Engineer: The site on this DUF995 domain-containing protein mixes aliphatic and aromatic side chains with arginines and exposed backbone. An antibody Fv has to cover the greasy parts without leaving polar groups buried and unpaired.

The target sequence is: MLTRLPPLLRTLPLCLALAASPAAATGEAYSARDIERQIIGKRIYLAAPLGGEFPLNYRRSGVVDGSGEALGLGRFIQPTDTGKWWIRGNRLCQQFTTWYKGAPMCFELYRTGERTLKWIRDNGQTGTARIGGEI

The starting Fv is: VH: QVQLVQSGAEVKKPGSSVKVSCKASGGSSFFYATHWVRQAPGQGLEWMGIIFLFILRSYYNQRFKGRVTITADESTSTAYMELSSLRSEDTAVYYCARTPLGPDSAFALEVWGQGTLVTVSS VL: DIVMTQTPLSLSVTPGQPASISCRSSQSVLYSKGRTLLHWYLQKPGQSPQLLIYEVSNRASGVPDRFSGSGSGTDFTLKISRVEAEDVGVYYCMQSSRSPITFGQGTKLEIK

Predicted complex (target, then binder):
């Protein structure tokens, strides 16, 4: 049985390269169907480096909305935005109205636990997320 | 460990513009904010603005409204600060600095670049 | 804008003696959930500033325990229990509770 390292790695100084084990080595890649069944209609919480949550709601209507309010953005900028999502191949894609200057972005997703995943963005950025409840 | 490496010193004439770069090495840039802070010779620190890298949105100190633009290139992990319509009082060292984002981020400036001297003289 | 006022602006300290720097904000720097986003930086000669204390009293990684921060409301203090030669430089308080982020004028610490 693969052992998931505990959240303690998130409390260590980032001088430990938290190079996640390659998700491909420990988790199954999401197919388009997996994305539709397990991500769409759910709230997905992106993990920040120091812990915490950045919620994205992938609505069945094709709308995605997100909030950086928990990260304190509201003292500087509008912390929320909305956009569209779609599935292209085995990737989840999205395009917000204002975030990223409205540029589209696409993600490969890899299952790392029952309600956890790794994401790899089309620009090479990576991170983790957890799958929350129905929206 | 994250390091911020800034572009080299510049000498500029009044009325021109300067663009200073700040390249991050090590780690993901996605959930960080990059700040720009300047320091005139013998003076204190003055916050100029911030960019949130994970959404590419910027906010500026109104003191610099219309003259400062802060941008980033995610593919190179580089933030930029451009100051236009330069005056002699814009002579300063310009620093970039980073805040890791998370629950209840304090927005403390945890990592700083080495600074870039911009001299504006006629 | 929240004005941050430091006193004294300059201090000269015999090595081994304590030092105390005051920072007063023009209005409360209390943020949410009882958190006070008041921070302290040291800029050593010829160097970039470095974070010493965040959220009033928390030492940043690698900062010696001779540095301590305290305060509430609008009044804050940085203390150095025993000043060492490596502590010379300019100390700045900073608030991040409200935009724009603002710094105090700085307090220059020198060794007698």
């Amino acid at each position: 049985m693969l052992t998931r390292l505990p959240p303690l790695l998130r409390t260590l100084p980032l001088c430990l390269a938290l190079a996640a084990s390659p998700a491909a080595a420990t988790g199954e890649a999401y197919s388009a169907r997996d994305i539709e069944r397990q991500i769409i209609g759910k709230r997905i919480y992106l993990a920040a480096p120091l812990g915490g949550e950045f919620p994205l709601n992938y609505r069945r209507s094709g709308v995605v909305d997100g909030s950086g309010e928990a990260l304190g953005l509201g003292r500087f900028i509008q912390p929320t935005d909305t956009g569209k999502w779609w599935i292209r191949g085995n990737r989840l894609c999205q395009q917000f109205t204002t975030w990223y200057k409205g540029a589209p972005m696409c993600f490969e997703l890899y299952r790392t636990g029952e309600r956890t995943l790794k994401w790899i963005r089309d620009n090479g950025q990576t991170g983790t997320a957890r799958i929350g409840g129905e929206i | 460990q994250v390091q911020l490496v800034q572009s080299g010193a510049e000498v500029k004439k009044p009325g021109s513009s300067v663009k200073v770069s700040c390249k991050a090495s090590g780690g993901s840039s996605f959930f960080y904010a990059t700040h720009w802070v300047r320091q005139a010779p013998g003076q204190g620190l003055e916050w100029m603005g911030i960019i949130f890298l994970f959404i590419l949105r910027s906010y500026y100190n109104q003191r610099f409204k219309g003259r400062v633009t802060i941008t980033a290139d995610e593919s190179t992990s580089t933030a930029y600060m451009e100051l236009s319509s330069l005056r002699s009082e814009d002579t300063a060292v310009y620093y970039c600095a980073r805040t890791p984002l998370g629950p209840d981020s304090a927005f403390a400036l945890e990592v700083w670049g080495q600074g870039t001297l911009v001299t504006v003289s006629s | 804008d929240i004005v941050m006022t430091q006193t004294p602006l300059s201090l000269s300290v015999t090595p081994g003696q304590p030092a105390s720097i005051s920072c007063r904000s023009s209005q409360s720097v209390l943020y949410s959930k009882g958190r006070t986003l008041l921070h302290w930086y040291l800029q050593k000669p010829g160097q970039s500033p470095q974070l010493l204390i965040y959220e009033v009293s928390n030492r940043a990684s690698g900062v010696p325990d001779r540095f301590s921060g305290s305060g509430s409301g609008t009044d804050f203090t940085l203390k150095i229990s025993r000043v060492e030669a490596e502590d010379v430089g300019v100390y700045y308080c900073m608030q991040s509770s409200r935009s724009p982020i603002t710094f105090g004028q700085g307090t220059k610490l020198e060794i007698k």

Analyst: Every structure and outcome here reflects how a predictive model sees the interface, and none is a laboratory measurement. HC and LC mark the binder's heavy and light chains, each numbered sequentially rather than by an antibody scheme.

Engineer: What does HC F31W, in CDR-H1, do to the starting design?

Analyst: The modelled interface improves. HC Phe31 lies against target Leu46, Ala47, Ala48, Pro49, Phe54 and Leu71, and tryptophan keeps all but Leu46 and Leu71. Its broad ring may cover the alanine and proline stretch better, though the contacts alone don't explain the gain. This mutant becomes the current lead.

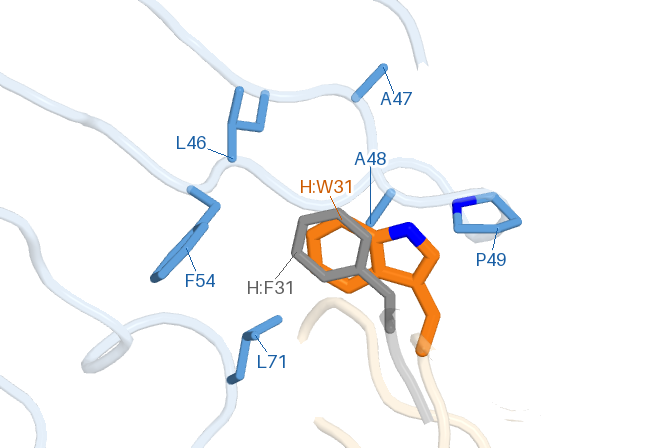
HC F31W beside target Leu46 to Pro49, Phe54 and Leu71, with the old side chain gray, the new one orange and target residues blue. Each close-up shows one of several predicted models, with close polar atoms joined by dashes; only those that persist from model to model count as bonds in the text.

Engineer: And HC L53I, in CDR-H2?

Analyst: Predicted binding is unchanged. HC Leu53 only grazes target Tyr100, and isoleucine makes no lasting contact, so little seems to be at stake. HC Trp31 gains a hydrogen bond to the backbone of target Ala47, but the mutation is not kept.

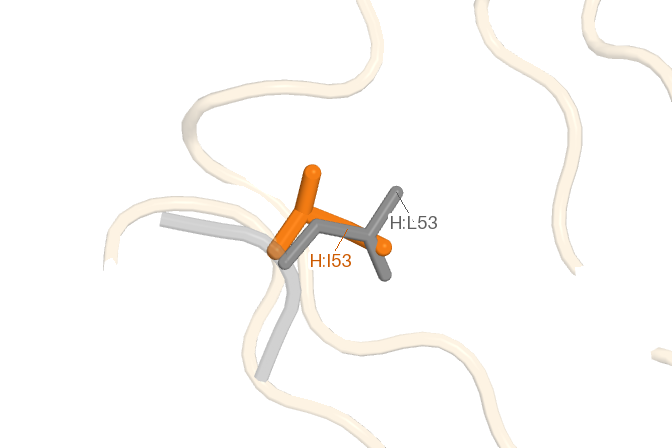
HC L53I, with no target residue near enough to be drawn.

Engineer: What about HC I50R with HC Y59R, both in CDR-H2?

Analyst: The modelled interface deteriorates sharply, and the current lead stays. HC Ile50 and HC Tyr59 both help enclose target Phe76, and the mutant cannot be placed on the target with confidence. Positive charges probably suit that nonpolar enclosure poorly, especially near target Arg75, but neither mutation can be blamed individually.

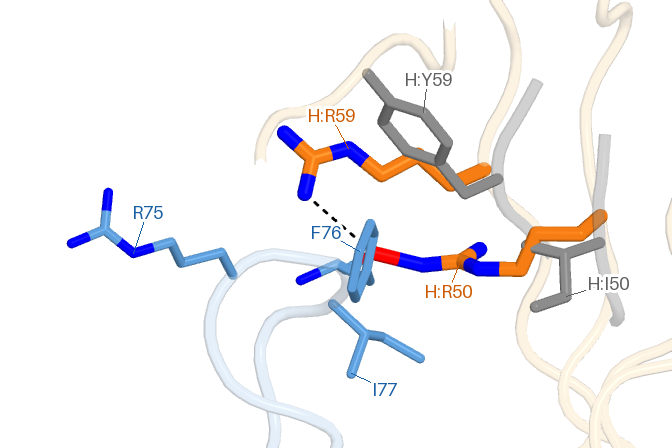
HC I50R and HC Y59R with target Arg75, Phe76 and Ile77.

Engineer: How does HC L56T in CDR-H2 fare together with LC S96R in CDR-L3?

Analyst: That mutant comes out far behind in the prediction and is dropped. In the current lead, HC Leu56 rests on target Tyr100, and LC Ser96 hydrogen-bonds through its backbone to target Arg75. The mutant has no reliable pose to inspect. Threonine may cover the tyrosine less well, or the new arginine may crowd and repel target Arg75, or both.

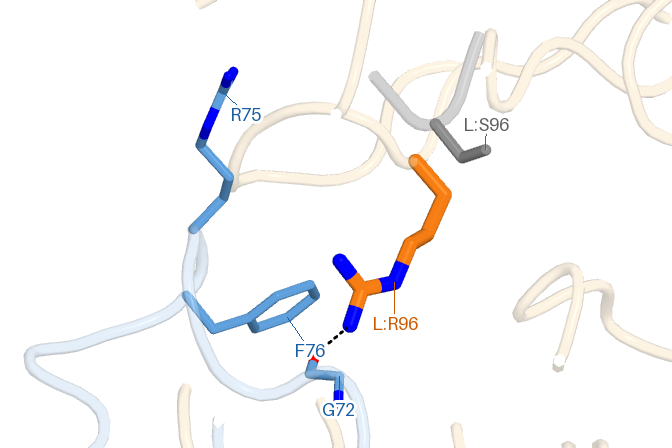
LC S96R with target Gly72, Arg75 and Phe76.

Engineer: What happens with HC R57S, in CDR-H2?

Analyst: It is predicted to be neutral. HC Arg57 lies along target Ile77, Thr98 and Trp99 and hydrogen-bonds to Thr98, whereas serine just brushes Ile77 and Trp99. Perhaps the cost of ordering and desolvating arginine offsets what its contacts provide. The current lead keeps the arginine.

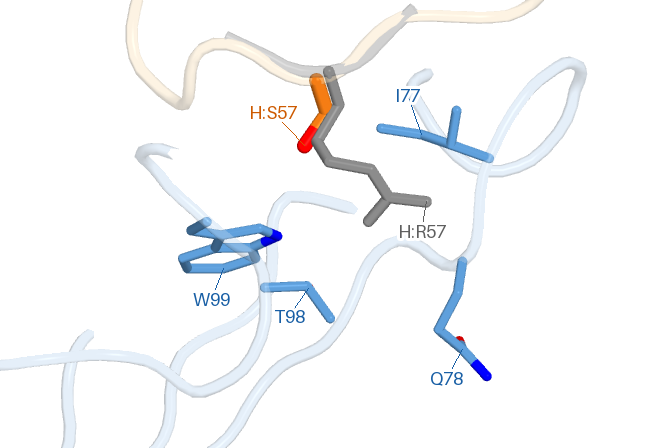
HC R57S with target Ile77, Gln78, Thr98 and Trp99.

Engineer: And HC I55E, in the same loop?

Analyst: It comes out level in the prediction, though in a different pose. HC Ile55 touches target Phe54 and Trp99 and shares a backbone-to-backbone hydrogen bond with Tyr100. The glutamate instead sits near target Glu53, a like charge. These contacts don't explain the tie, and the altered pose means it is no evidence that glutamate fits the original spot. Isoleucine stays.

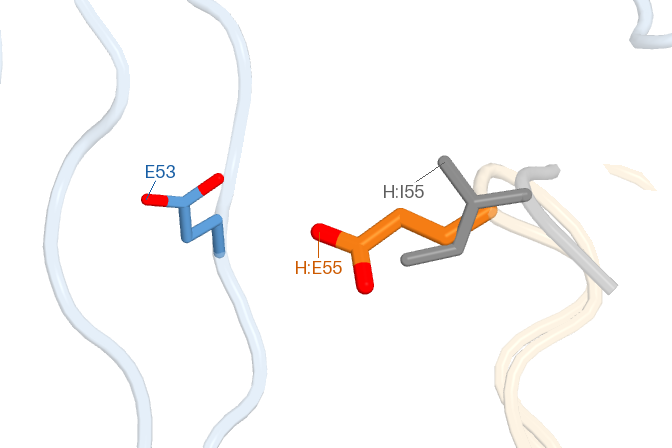
HC I55E near target Glu53, with the old binder laid onto the new pose.

Engineer: What does LC S61N do in CDR-L2?

Analyst: Predicted binding stays the same. Neither serine nor asparagine holds a contact with the target, which is presumably why the swap goes unnoticed. It is not carried forward.

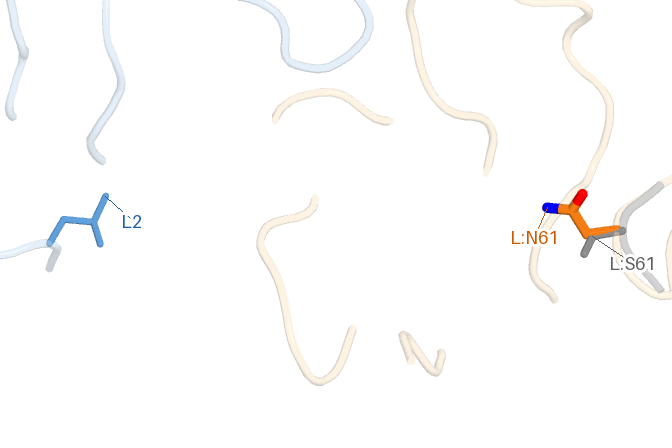
LC S61N with target Leu2.

Engineer: How about LC Y31W, in CDR-L1?

Analyst: The modelled interface is no better or worse, so tyrosine remains. LC Tyr31 leans on target Arg75 and hydrogen-bonds to it, while tryptophan keeps only the packing. Elsewhere, HC Ser75 reaches target Asn123 and HC Pro103 loses target Gly51. An aromatic face against the arginine may be enough without the hydrogen bond.

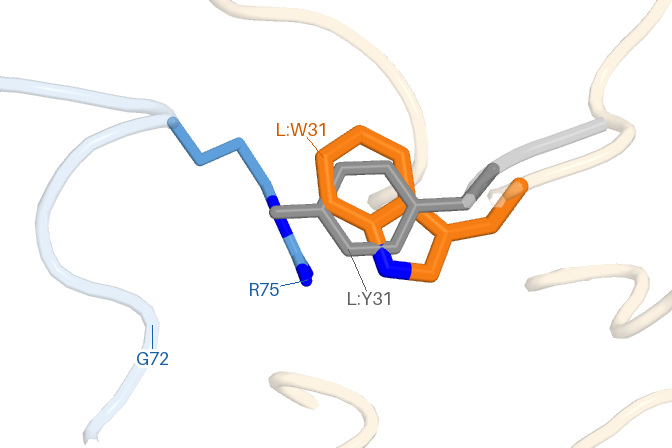
LC Y31W with target Gly72 and Arg75.

Engineer: And HC F30Q, in CDR-H1?

Analyst: That mutation is predicted to be neutral and is left out. In the current lead, HC Phe30 sits against target Gln125. Glutamine only skims target Trp119, Gln125 and Thr126, which suggests that the ring contributes little here.

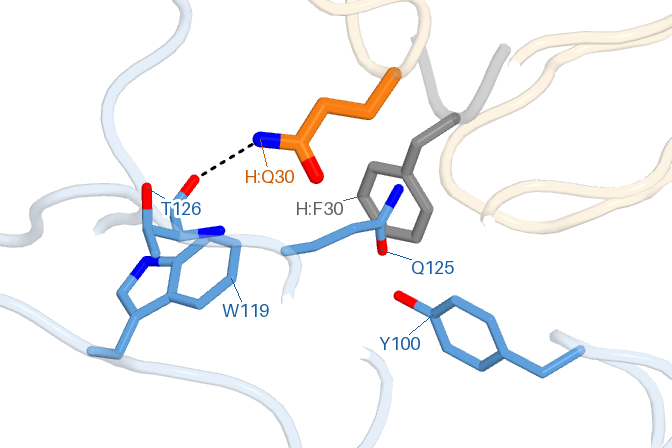
HC F30Q with target Tyr100, Trp119, Gln125 and Thr126.

Engineer: What comes of pairing HC I55Y in CDR-H2 with HC P103I in CDR-H3?

Analyst: Predicted binding is reduced. HC Tyr55 keeps the isoleucine's contacts and adds target Leu73 and Ile77. HC Pro103 covers target Gly51 and Gly52, but isoleucine reaches only Gly52. Other contacts appear, including a backbone hydrogen bond between HC Ser105 and target Leu71. However, HC Phe54 trades target Leu71 and Leu73 for Leu46, and LC Tyr31 loses its hydrogen bond to target Arg75. Extra bulk or the loss of proline's rigidity may unsettle the neighbors. Neither mutation is kept.

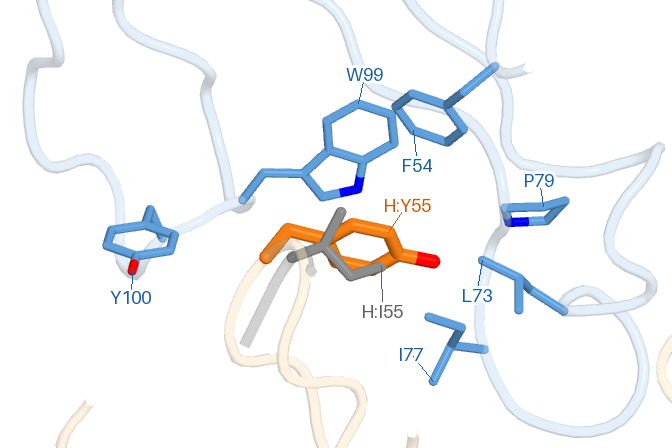
HC I55Y with target Phe54, Leu73, Ile77, Pro79, Trp99 and Tyr100.

Engineer: What about HC F30I in CDR-H1 with HC G102T in CDR-H3?

Analyst: This mutant comes out ahead in the prediction. HC Ile30 meets target Gln125, as phenylalanine does. HC Gly102 hardly reaches target Leu50, Ala70 and Leu71, while threonine settles against Leu50. HC Tyr32 also gains target Leu50 and HC Ile55 gains target Leu73, although HC Trp31 loses target Phe54 and HC Phe54 loses target Leu71. Better coverage of target Leu50 is a plausible cause, but neither mutation appears alone, so the credit belongs to the pair. Both join HC F31W in the current lead.

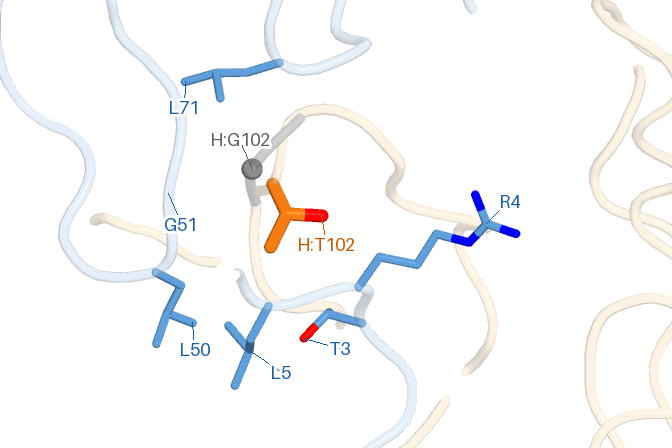
HC G102T with target Leu50, Gly51, Leu71 and Thr3 to Leu5.

Engineer: How does LC Y54T in the framework do alongside LC S96F in CDR-L3?

Analyst: The pair is predicted to be strongly deleterious and is discarded. LC position 54 has no stable target contact either way. LC Phe96 touches target Phe76 but lacks the serine's backbone hydrogen bond to target Arg75. Meanwhile, LC Ile101 loses target Phe76 and HC Ile30 loses target Gln125. Both mutants with a large residue at LC position 96 fare badly, which hints at limited room, but each carries another mutation that could be responsible.

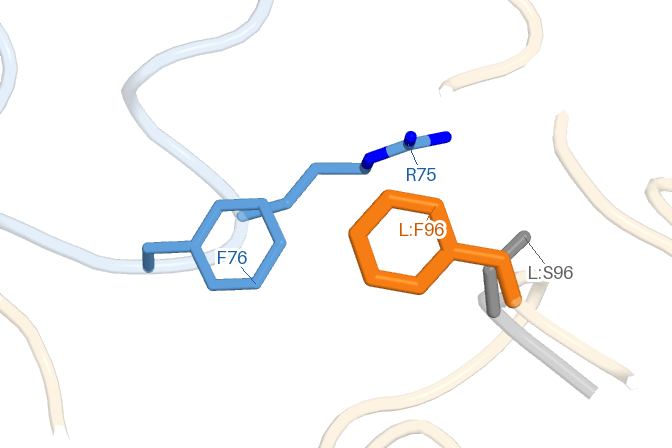
LC S96F with target Arg75 and Phe76.

Engineer: And HC F54L, in CDR-H2?

Analyst: Predicted binding is improved. HC Phe54 contacts target Leu46 and Phe54, with a backbone hydrogen bond to target Tyr100. Leucine gives up Leu46 and keeps the rest, and neighboring HC Ile55 gains target Ile77. A smaller hydrophobic side chain may let the loop seat more comfortably. The current lead takes this mutation.

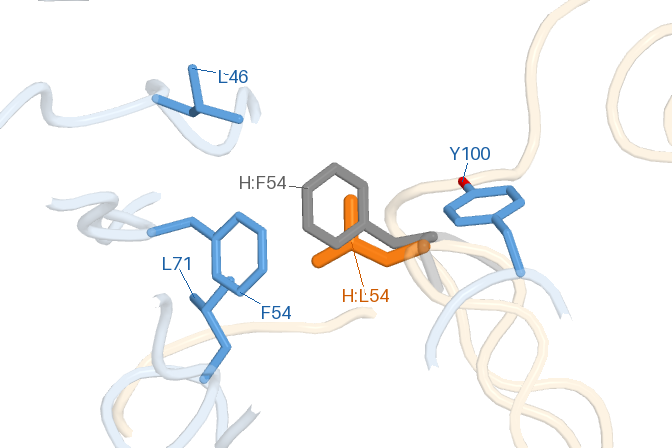
HC F54L with target Leu46, Phe54, Leu71 and Tyr100.

Engineer: What does LC S99A do in CDR-L3?

Analyst: It leaves predicted binding unchanged. The serine's hydrogen bond to target Arg75 gives way to alanine packing against target Phe76. LC Tyr31 picks up a hydrogen bond to that arginine, which may compensate. Serine is retained.

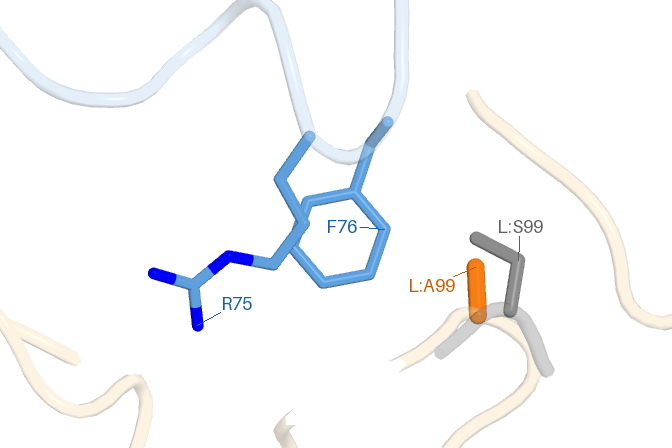
LC S99A with target Arg75 and Phe76.

Engineer: Which design is best overall?

Analyst: The one carrying HC F30I, F31W, F54L and G102T, with the light chain unaltered. It comes out far ahead of the start in the prediction, and its interface is modelled with confidence.

Its sequence is: VH: QVQLVQSGAEVKKPGSSVKVSCKASGGSSIWYATHWVRQAPGQGLEWMGIIFLLILRSYYNQRFKGRVTITADESTSTAYMELSSLRSEDTAVYYCARTPLTPDSAFALEVWGQGTLVTVSS VL: DIVMTQTPLSLSVTPGQPASISCRSSQSVLYSKGRTLLHWYLQKPGQSPQLLIYEVSNRASGVPDRFSGSGSGTDFTLKISRVEAEDVGVYYCMQSSRSPITFGQGTKLEIK

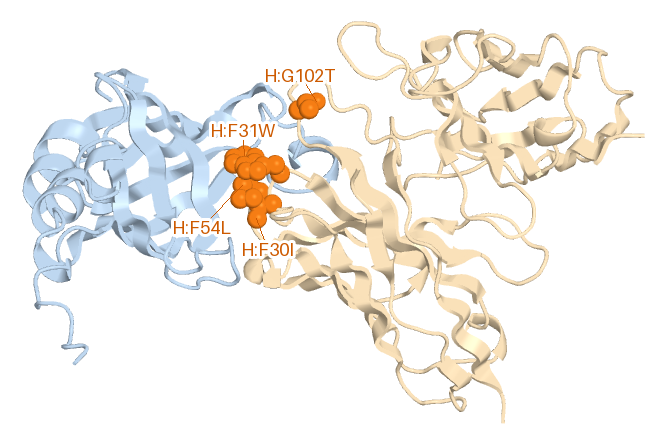
The whole final complex, with the target pale blue, the binder pale orange and side chains that differ from the start as orange spheres.

Engineer: So what does this target want from a binder?

Analyst: The predictions favor a nonpolar, largely aromatic enclosure for target Phe76, built from HC Trp47, Ile50, Phe52, Tyr59 and Phe107 with LC Ile101. Beside it, target Arg75 takes hydrogen bonds from the backbone of LC residues 96 to 98 and from LC Ser99, with an aromatic ring at LC position 31. Target Tyr100 pairs with the backbone of HC Leu54 and Ile55, and HC Glu74 forms a salt bridge with target Arg121.

They also favor tryptophan at HC position 31, over target Ala47 to Pro49, and leucine rather than phenylalanine at HC position 54. HC Thr102, against target Leu50, is favored in combination with HC Ile30. HC positions 53 and 57 and LC positions 61 and 99 tolerate the substitutions tried.

The warnings all come from paired mutations, so they are less certain for any single position. The predictions argue against arginines around target Phe76, against bulk at LC position 96, and against combining tyrosine at HC position 55 with isoleucine in place of HC Pro103.